# Changing a minibinder against a TetR family regulator

The target is a TetR family transcriptional regulator from Spongiibacteraceae.

Target sequence: MELSAVLDNSDLQEKSDGKPRAKRMSAEARHHQILMCAIDVFADTGLINAKHTDVATRAKVSIPTVFHYFPTLEELQAAVLQEIHHHFMESLIGKVLYQNLPAYEKIERLLVSFGEAMEGRDKAYVTVWLEWSGFTRGFTWELYQNFYRDATSAIRKMLLQGRKDDSISSTINAVDASRVIMGMAHTIAHMRYSGSSQKVIQKTVHSLVLSYIAPNR

Starting binder sequence: MRRVLRLFEYLLRRYPRSRFYWNLRFFYRYFRIFSDISLDEMRRVIRRYSGDREFADALFREVERALR

Computed backbone of the complex, before any changes:
């Protein structure tokens, strides 16, 4: 079937009938609002416990509206988790991947930025991510493996660049180091939940990068 | 990859209420980040991150056409 036919068959023209301010948003903005509310629901109620009805309540939309976008629990889970996946790739990896920077500096910036997310709008993203990374079975684990593959692949690309331009330690195995760097993100999340400041996190990241990633001198 | 990104921009404008809107948005942002990805890798990404086989196959055909 042609893509236009597939998309037309899935298009539901449902008019907004709520309060003027809340109901004047574009369809794109409405989709975004619903997805952001869903992320908050997942952060508040947990990966396994989050339901369509919770999202409808949070977003102040009808339950059928939420089921239109996410017909099944797995589709709701995939939408939330893939948004978190993409957000981290864009806001962390995407900021450094193709920059003309030493590889050790790319890694440091990416980890420091992850720590900064815990102080701001992205706290819900990190909260869901931390739970998600520990659920090692079922559908959500399959999605996490996709995220992990993309994240470690991007980190390996940075490390391979660093090998070519001597901006990482000559003793590093890029596959192993990419896994270790993902583990550093867990350390950062746990430091934040334990009350560490961003300043402390920056100092810890700097030390780890100097000792493990940066070129030996 | 410029033509692929223009395709997604068009689709997102044209189909804002589609239940596949989240997938279209995901792929647009994905290919913006991974702009050096091959056509074969694009096919794998679309299949990996789509929950609907018919949608995935139809979308890849359009991506393939955009690159010709």
């Amino acid at each position: 079937m042609e893509l236009s036919a597939v998309l037309d068959n899935s298009d539901l023209q449902e008019k907004s009938d709520g309060k003027p301010r809340a109901k004047r948003m574009s369809a794109e903005a409405r989709h975004h609002q619903i997805l952001m509310c869903a992320i908050d629901v997942f952060a508040d109620t947990g990966l396994i416990n989050a339901k369509h009805t919770d999202v409808a309540t949070r977003a102040k939309v009808s339950i059928p509206t939420v089921f239109h976008y996410f017909p099944t629990l797995e589709e709701l889970q995939a939408a939330v988790l893939q948004e978190i996946h993409h957000h981290f790739m864009e806001s962390l990896i995407g900021k450094v991947l193709y920059q003309n920077l030493p590889a050790y500096e790319k890694i440091e910036r990416l980890l420091v930025s992850f720590g900064e997310a815990m102080e701001g709008r992205d706290k819900a993203y990190v909260t869901v991510w931390l739970e998600w990374s520990g659920f090692t079975r079922g559908f959500t684990w399959e999605l996490y493996q996709n995220f992990y593959r993309d994240a470690t692949s991007a980190i390996r690309k940075m490390l391979l660049q660093g090998r070519k331009d001597d901006s990482i330690s000559s003793t590093i195995n890029a596959v192993d180091a990419s896994r270790v760097i993902m583990g550093m993100a867990h350390t950062i999340a746990h430091m934040r939940y334990s009350g560490s400041s961003q300043k402390v996190i920056q100092k810890t990241v700097h030390s780890l990068v100097l000792s493990y990633i940066a070129p030996n001198r | 990859m410029r033509r692929v990104l223009r395709l997604f921009e068009y689709l997102l404008r044209r189909y804002p209420r589609s239940r596949f809107y989240w997938n279209l948005r995901f792929f647009y942002r994905y290919f913006r980040i991974f702009s050096d990805i091959s056509l074969d890798e694009m096919r794998r990404v679309i299949r990996r991150y789509s929950g609907d086989r018919e949608f995935a196959d139809a979308l890849f055909r359009e991506v393939e056409r955009a690159l010709r």

All structures and binding outcomes described here come from computational prediction, not from measurement.

Step 1. The binder receives Y15→L and R48→F. In the starting design, which is the first parent, Y15 sits in a loop against target L7, while R48 on helix 3 rests on target N146, near the like charge of target R149. The pair is predicted to diminish binding sharply, and the parent stays. The variant cannot be placed reliably on the target, so its contacts are unknown. Any relief from removing the charge repulsion appears to be outweighed, but either change could be responsible.

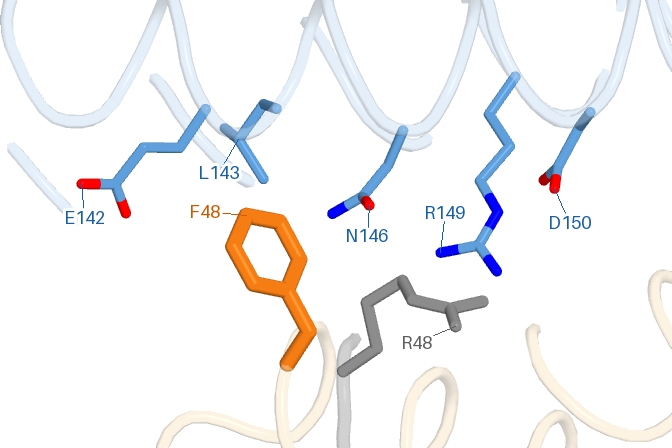
Binder change R48→F near target N146, R149 and D150, with the old side chain in gray, the new one in orange and target residues in blue. Throughout, dashed lines are the polar contacts of just the one model drawn; a bond that most other predictions lack is treated as absent in the text.

Step 2. Next come I33→A and E62→G. Binder I33, on helix 2, lies against target M89 and E90. Binder E62, on helix 4, touches target L3 and sits close to the similarly negative target E2. The modelled interface deteriorates, and both changes are dropped. No dependable bound arrangement emerges. Alanine offers less nonpolar surface than isoleucine, and glycine tends to loosen a helix, so each is a plausible cause.

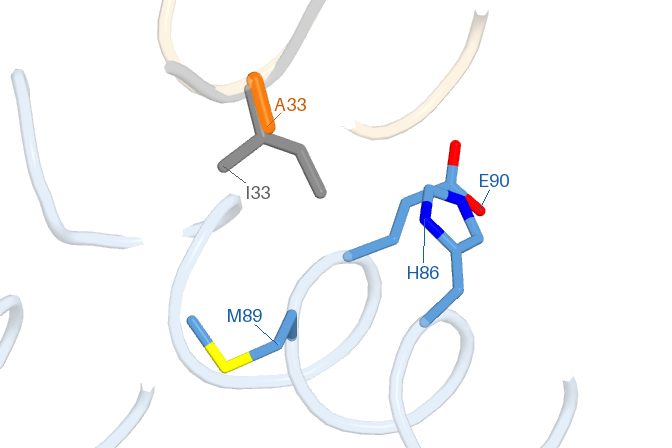
Binder change I33→A near target H86, M89 and E90, with the variant laid onto the parent's pose.

Step 3. Both changes, Y21→S and R25→P, fall on binder helix 2. Y21 leans on target E28 and hydrogen bonds to it, and R25 forms a salt bridge with target E83. Predicted binding diminishes, so the parent is kept. The variant's position is too uncertain to read contacts from. Proline is a natural suspect, since it lacks both the positive charge and the backbone NH that a helix uses, although serine also gives up the tyrosine's reach.

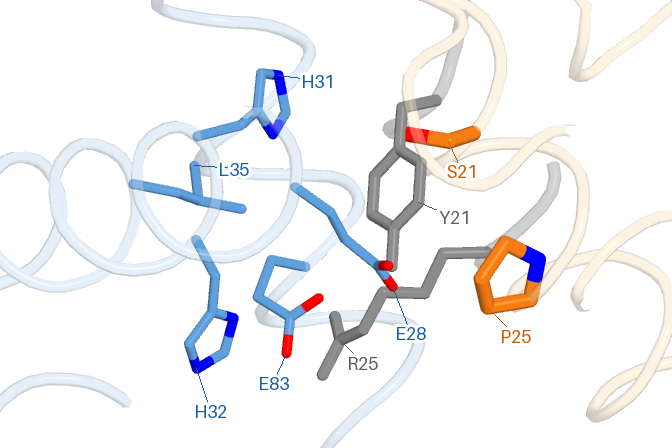
Binder changes Y21→S and R25→P beside target E28, H31, H32, L35 and E83.

Step 4. This step pairs Y15→V with R25→Y, replacing the binder's loop tyrosine that touches target L7 and the arginine that bridges to target E83. The modelled interface deteriorates greatly, and neither change is retained. Again there is no trustworthy complex to inspect. Both replacements tried for R25 remove its charge, which suggests that the salt bridge matters, but each comes with a second change.

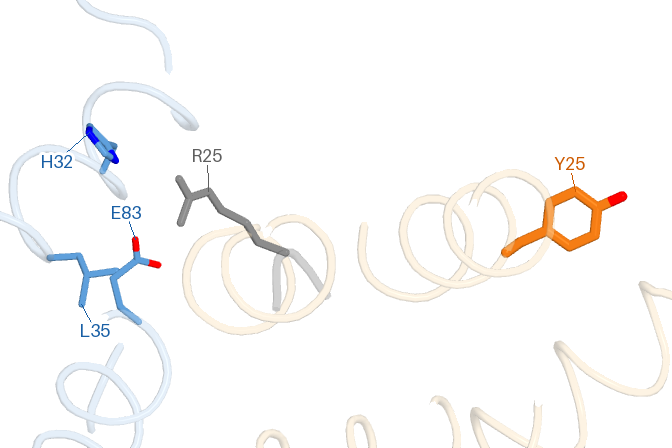
Binder change R25→Y near target H32, L35 and E83, with the variant superimposed on the parent's pose.

Step 5. Binder helix 4 takes E54→D and R65→Y. E54 lies against target M1 and V6, whereas R65 only grazes target E2. Predicted binding is essentially unchanged, and the parent remains. The shorter D54 just brushes target V6, and Y65 finds no lasting partner. Elsewhere, binder Y21 loses its hydrogen bond to target E28. That these losses cost so little suggests that the contacts involved are minor ones.

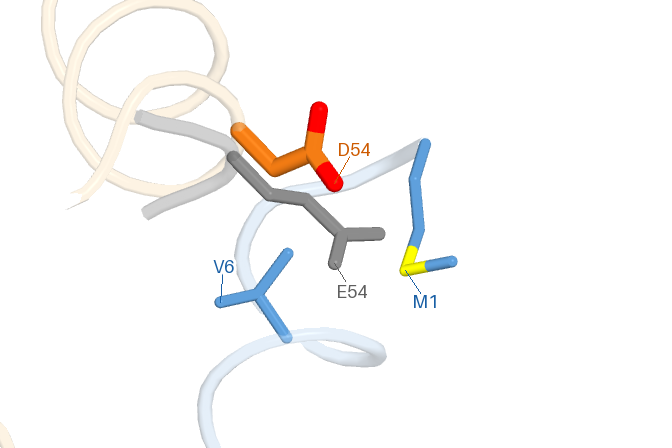
Binder change E54→D beside target M1 and V6.

Step 6. Two aromatic residues of the binder become leucine, through Y21→L and F34→L. Y21 contacts and hydrogen bonds to target E28, and F34, in the loop after helix 2, nestles against target M89 and A154. A large drop in binding is predicted, and the variant is set aside. Its placement on the target is unresolved. Leucine keeps the nonpolar character but supplies neither a broad ring nor a hydroxyl, so it may fit less well at either site.

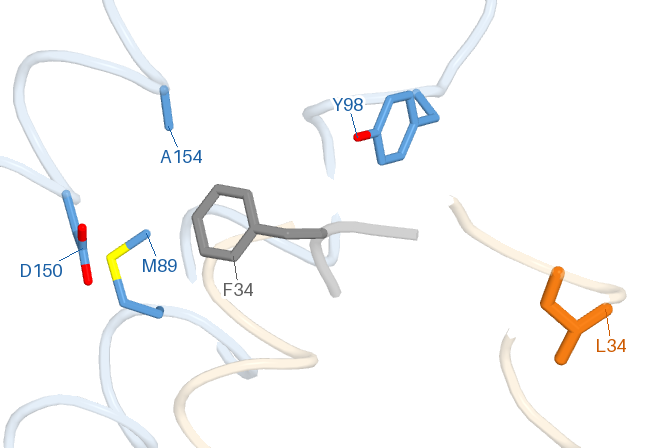
Binder change F34→L among target M89, Y98, D150 and A154, with the variant overlaid on the parent's pose.

Step 7. The changes are Y30→T and R61→V. Binder Y30, on helix 2, rests against target D150 and hydrogen bonds to it. Binder R61, on helix 4, hydrogen bonds to the backbone of target M1. Together they are predicted to diminish binding, and the parent stands. With no reliable structure, the reason is conjecture: both new side chains are probably too short for the old bonds, and both branch at the beta carbon, which helices tend to disfavor.

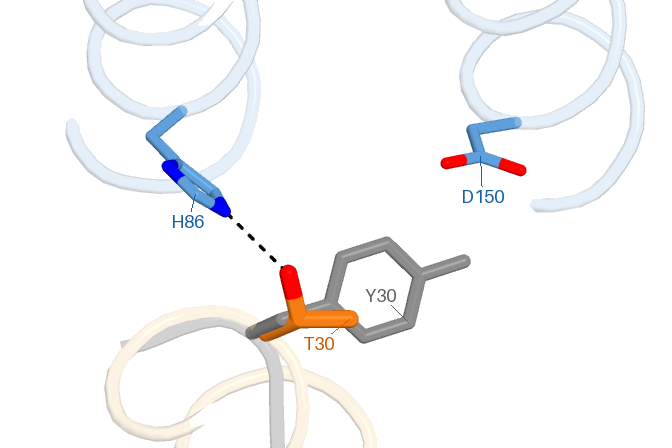
Binder change Y30→T near target H86 and D150.

Step 8. F26→Y and R29→F alter neighboring turns of binder helix 2. F26 lies across target Q82, H85 and H86. R29 forms salt bridges with target E83 and E90, and also touches and hydrogen bonds to target H86. The modelled interface deteriorates, so the pair is discarded. The new contacts cannot be assigned with confidence. An added hydroxyl may be hard to accommodate at position 26, or a rigid ring may fit position 29 less well than a flexible chain.

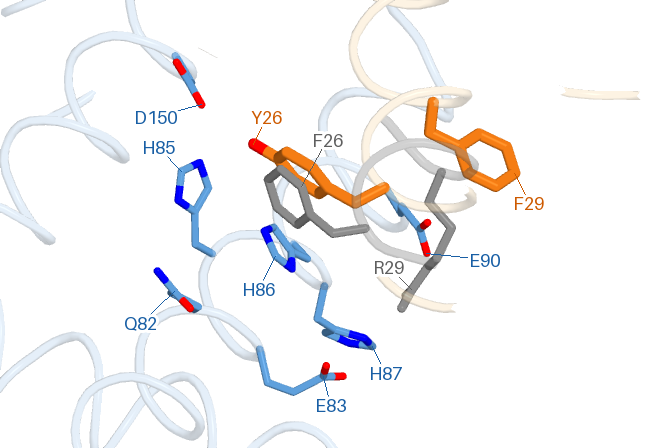
Binder changes F26→Y and R29→F with target Q82, E83, H85, H86 and E90.

Step 9. The binder now receives R17→G and W22→L. R17, in the loop before helix 2, touches target Q13, E14 and A27, and W22, on helix 2, covers target H31, H32 and L35. The pair is predicted to boost binding, and this variant becomes the parent. G17 makes a backbone-to-backbone hydrogen bond with target L12, while L22 touches only target H31. Binder Y15 gains contact with target S4, and binder F26 loses target H85. Glycine may let the loop settle more comfortably against the target's main chain, though the leucine could contribute too. Notice that smaller side chains can accompany a better prediction.

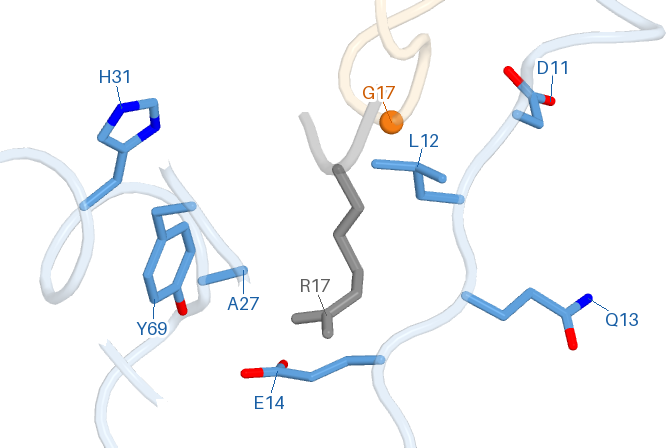
Binder change R17→G near target D11, L12, Q13, E14 and A27.

Step 10. N23→R and R29→M both lie on binder helix 2. N23 has no steady partner on the target. In this parent, R29 lies against target H86 and E90, with a hydrogen bond to the first and a salt bridge to the second. The modelled interface improves greatly, and both changes join G17 and L22 in the new parent. M29 spreads across target H86, M89 and E90, while R23 only skims target Q82. Binder R25 regains its salt bridge to target E83 and touches target H86, binder F26 recovers target H85, and binder I33 loses target E90. Flexible, nonpolar methionine plausibly suits the surface around target M89, but its effect is not separated from that of R23.

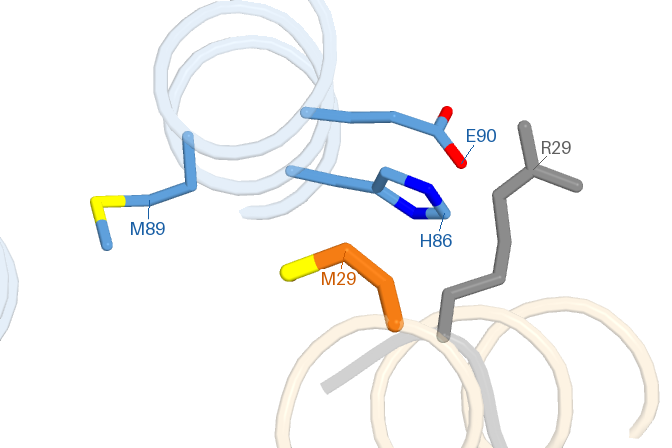
Binder change R29→M beside target H86, M89 and E90.

Step 11. This step combines G17→R with I33→Y. Binder G17 has its main-chain bond to target L12, and binder I33 touches target M89 and makes a backbone hydrogen bond to target Y98. Predicted binding diminishes steeply, leaving the parent in place. Both bonds persist. R17 adds a salt bridge to target D11 and touches target Q13 and A27, while Y33 extends to target G94 and L97 and hydrogen bonds to target E90. However, binder F26 loses target H86, and binder F34 loses target S153. The bulkier residues may win their contacts at the expense of the fit elsewhere.

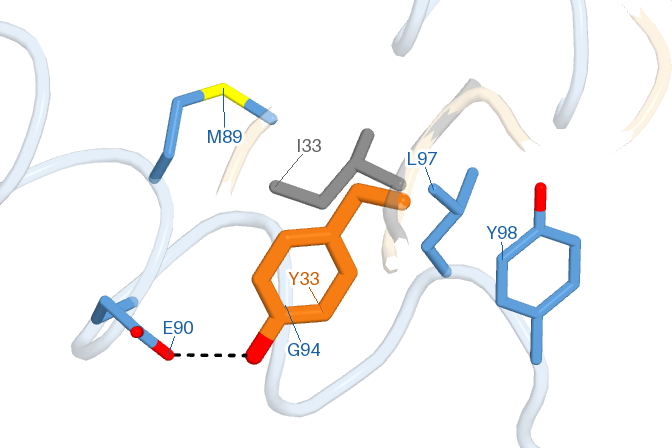
Binder change I33→Y with target M89, E90, G94, L97 and Y98.

Step 12. Y15→T and L22→N put small polar residues into the binder. Y15 rests on target S4 and L7, and L22 on target H31. The modelled interface is about as good as before, and the parent is retained. T15 still touches target L7, N22 makes only glancing contact with target H31 and L35, and binder P16 picks up target E28. Neither position seems to need a large side chain in this parent. That casts some suspicion on the changes at R48 and R25 in steps 1 and 4, although those steps use another parent and other replacements for Y15.

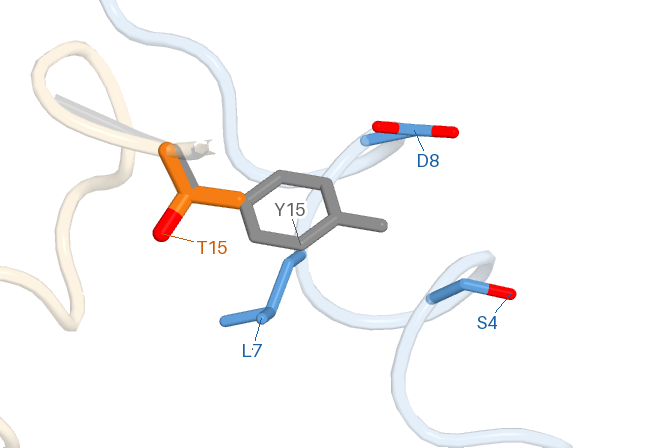
Binder change Y15→T near target S4, L7 and D8.

Step 13. Here G17→R comes with M29→V. Binder G17 bonds to the backbone of target L12, and binder M29 contacts target H86, M89 and E90. The changes are predicted to diminish binding severely and are not carried forward. R17 keeps the backbone bond and adds a salt bridge to target D11, and V29 touches the same residues as methionine, so the contacts do not explain the result. Steps 9, 11 and 13 all fit a loop that prefers glycine to arginine, but none tests this alone, and valine is also a poorer helix former than methionine.

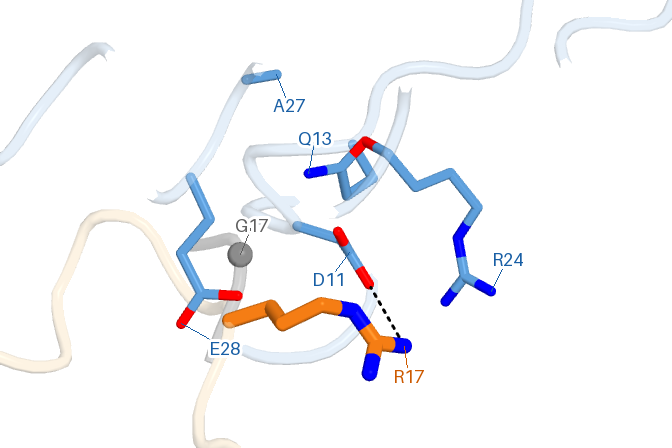
Binder change G17→R near target D11, Q13, R24, A27 and E28.

Step 14. The binder takes S18→Q and A58→W. Loop residue S18 hydrogen bonds to target S10, and A58 on helix 4 sits against target L3. The modelled interface deteriorates, and the parent stays. Q18 loses the bond and merely brushes target D11 and H31, while W58 still touches target L3. Binder L11 loses target L3, binder Y15 loses target S4, and binder G17 no longer bonds to target L12. One or both larger side chains probably push the target's N-terminal segment out of position.

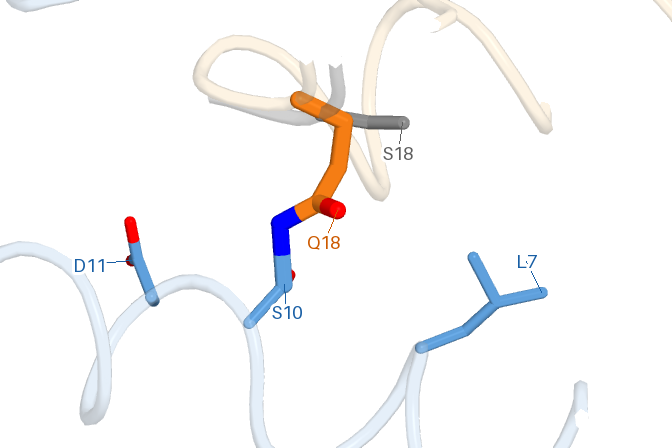
Binder change S18→Q beside target L7, S10 and D11.

Step 15. R14→Y is paired with I33→Y. Binder R14, on helix 1, scarcely reaches target D8, and binder I33 has its contact with target M89 and its backbone bond to target Y98. Binding is predicted to diminish, and neither change is adopted. Y14 has no stable contact, while Y33 again adds target E90, G94 and L97. Binder P16 gains target E28 and binder R25 hydrogen bonds to target H86, but binder F26 loses target Q82 and H86, and binder F34 loses target S153. The resemblance to step 11 suggests that tyrosine at position 33 unseats these phenylalanines.

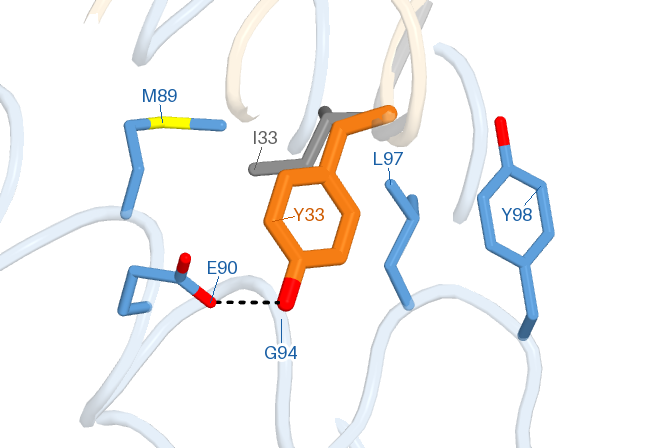
Binder change I33→Y among target M89, E90, G94, L97 and Y98.

The best design overall is the one from step 10, carrying R17→G, W22→L, N23→R and R29→M. Its interface is modelled with confidence, and it is predicted to bind far better than the starting design.

Final binder sequence: MRRVLRLFEYLLRRYPGSRFYLRLRFFYMYFRIFSDISLDEMRRVIRRYSGDREFADALFREVERALR

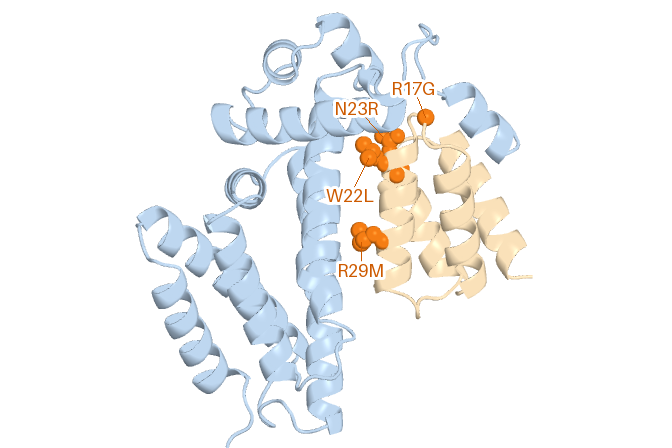
The whole final complex, with the target in pale blue, the binder in pale orange and the side chains that differ from the start as orange spheres.

What does this target want from a binder? Because every step changes two residues, preferences at single positions are inferences. The predictions favor an interface centered on binder helix 2, with F26 against target Q82, H85 and H86, and with a flexible, nonpolar M29, a compact I33 and the adjoining aromatic F34 around target M89. Beside this patch, the binder's positive R25 and R32 pair with target E83 and E90, and its Y30 and Y49 hydrogen bond to target D150.

At the target's N-terminal segment, the predictions favor nonpolar binder residues (L11, F20, L24, F55, A58 and L59) around target L3, V6 and L7. They also favor a close-fitting binder loop, with small G17 and S18 bonding to target L12 and S10. Binder positions 22, 54 and 65 appear more tolerant, and position 15 accepts threonine.

The predictions argue against added bulk at binder positions 17, 18, 33 and 58, against losing the charge at 25 or the rings at 21, 30 and 34, and against putting proline or glycine into the helices. Above all, they favor preserving the fit of the surrounding interface over gaining extra contacts at the changed residue.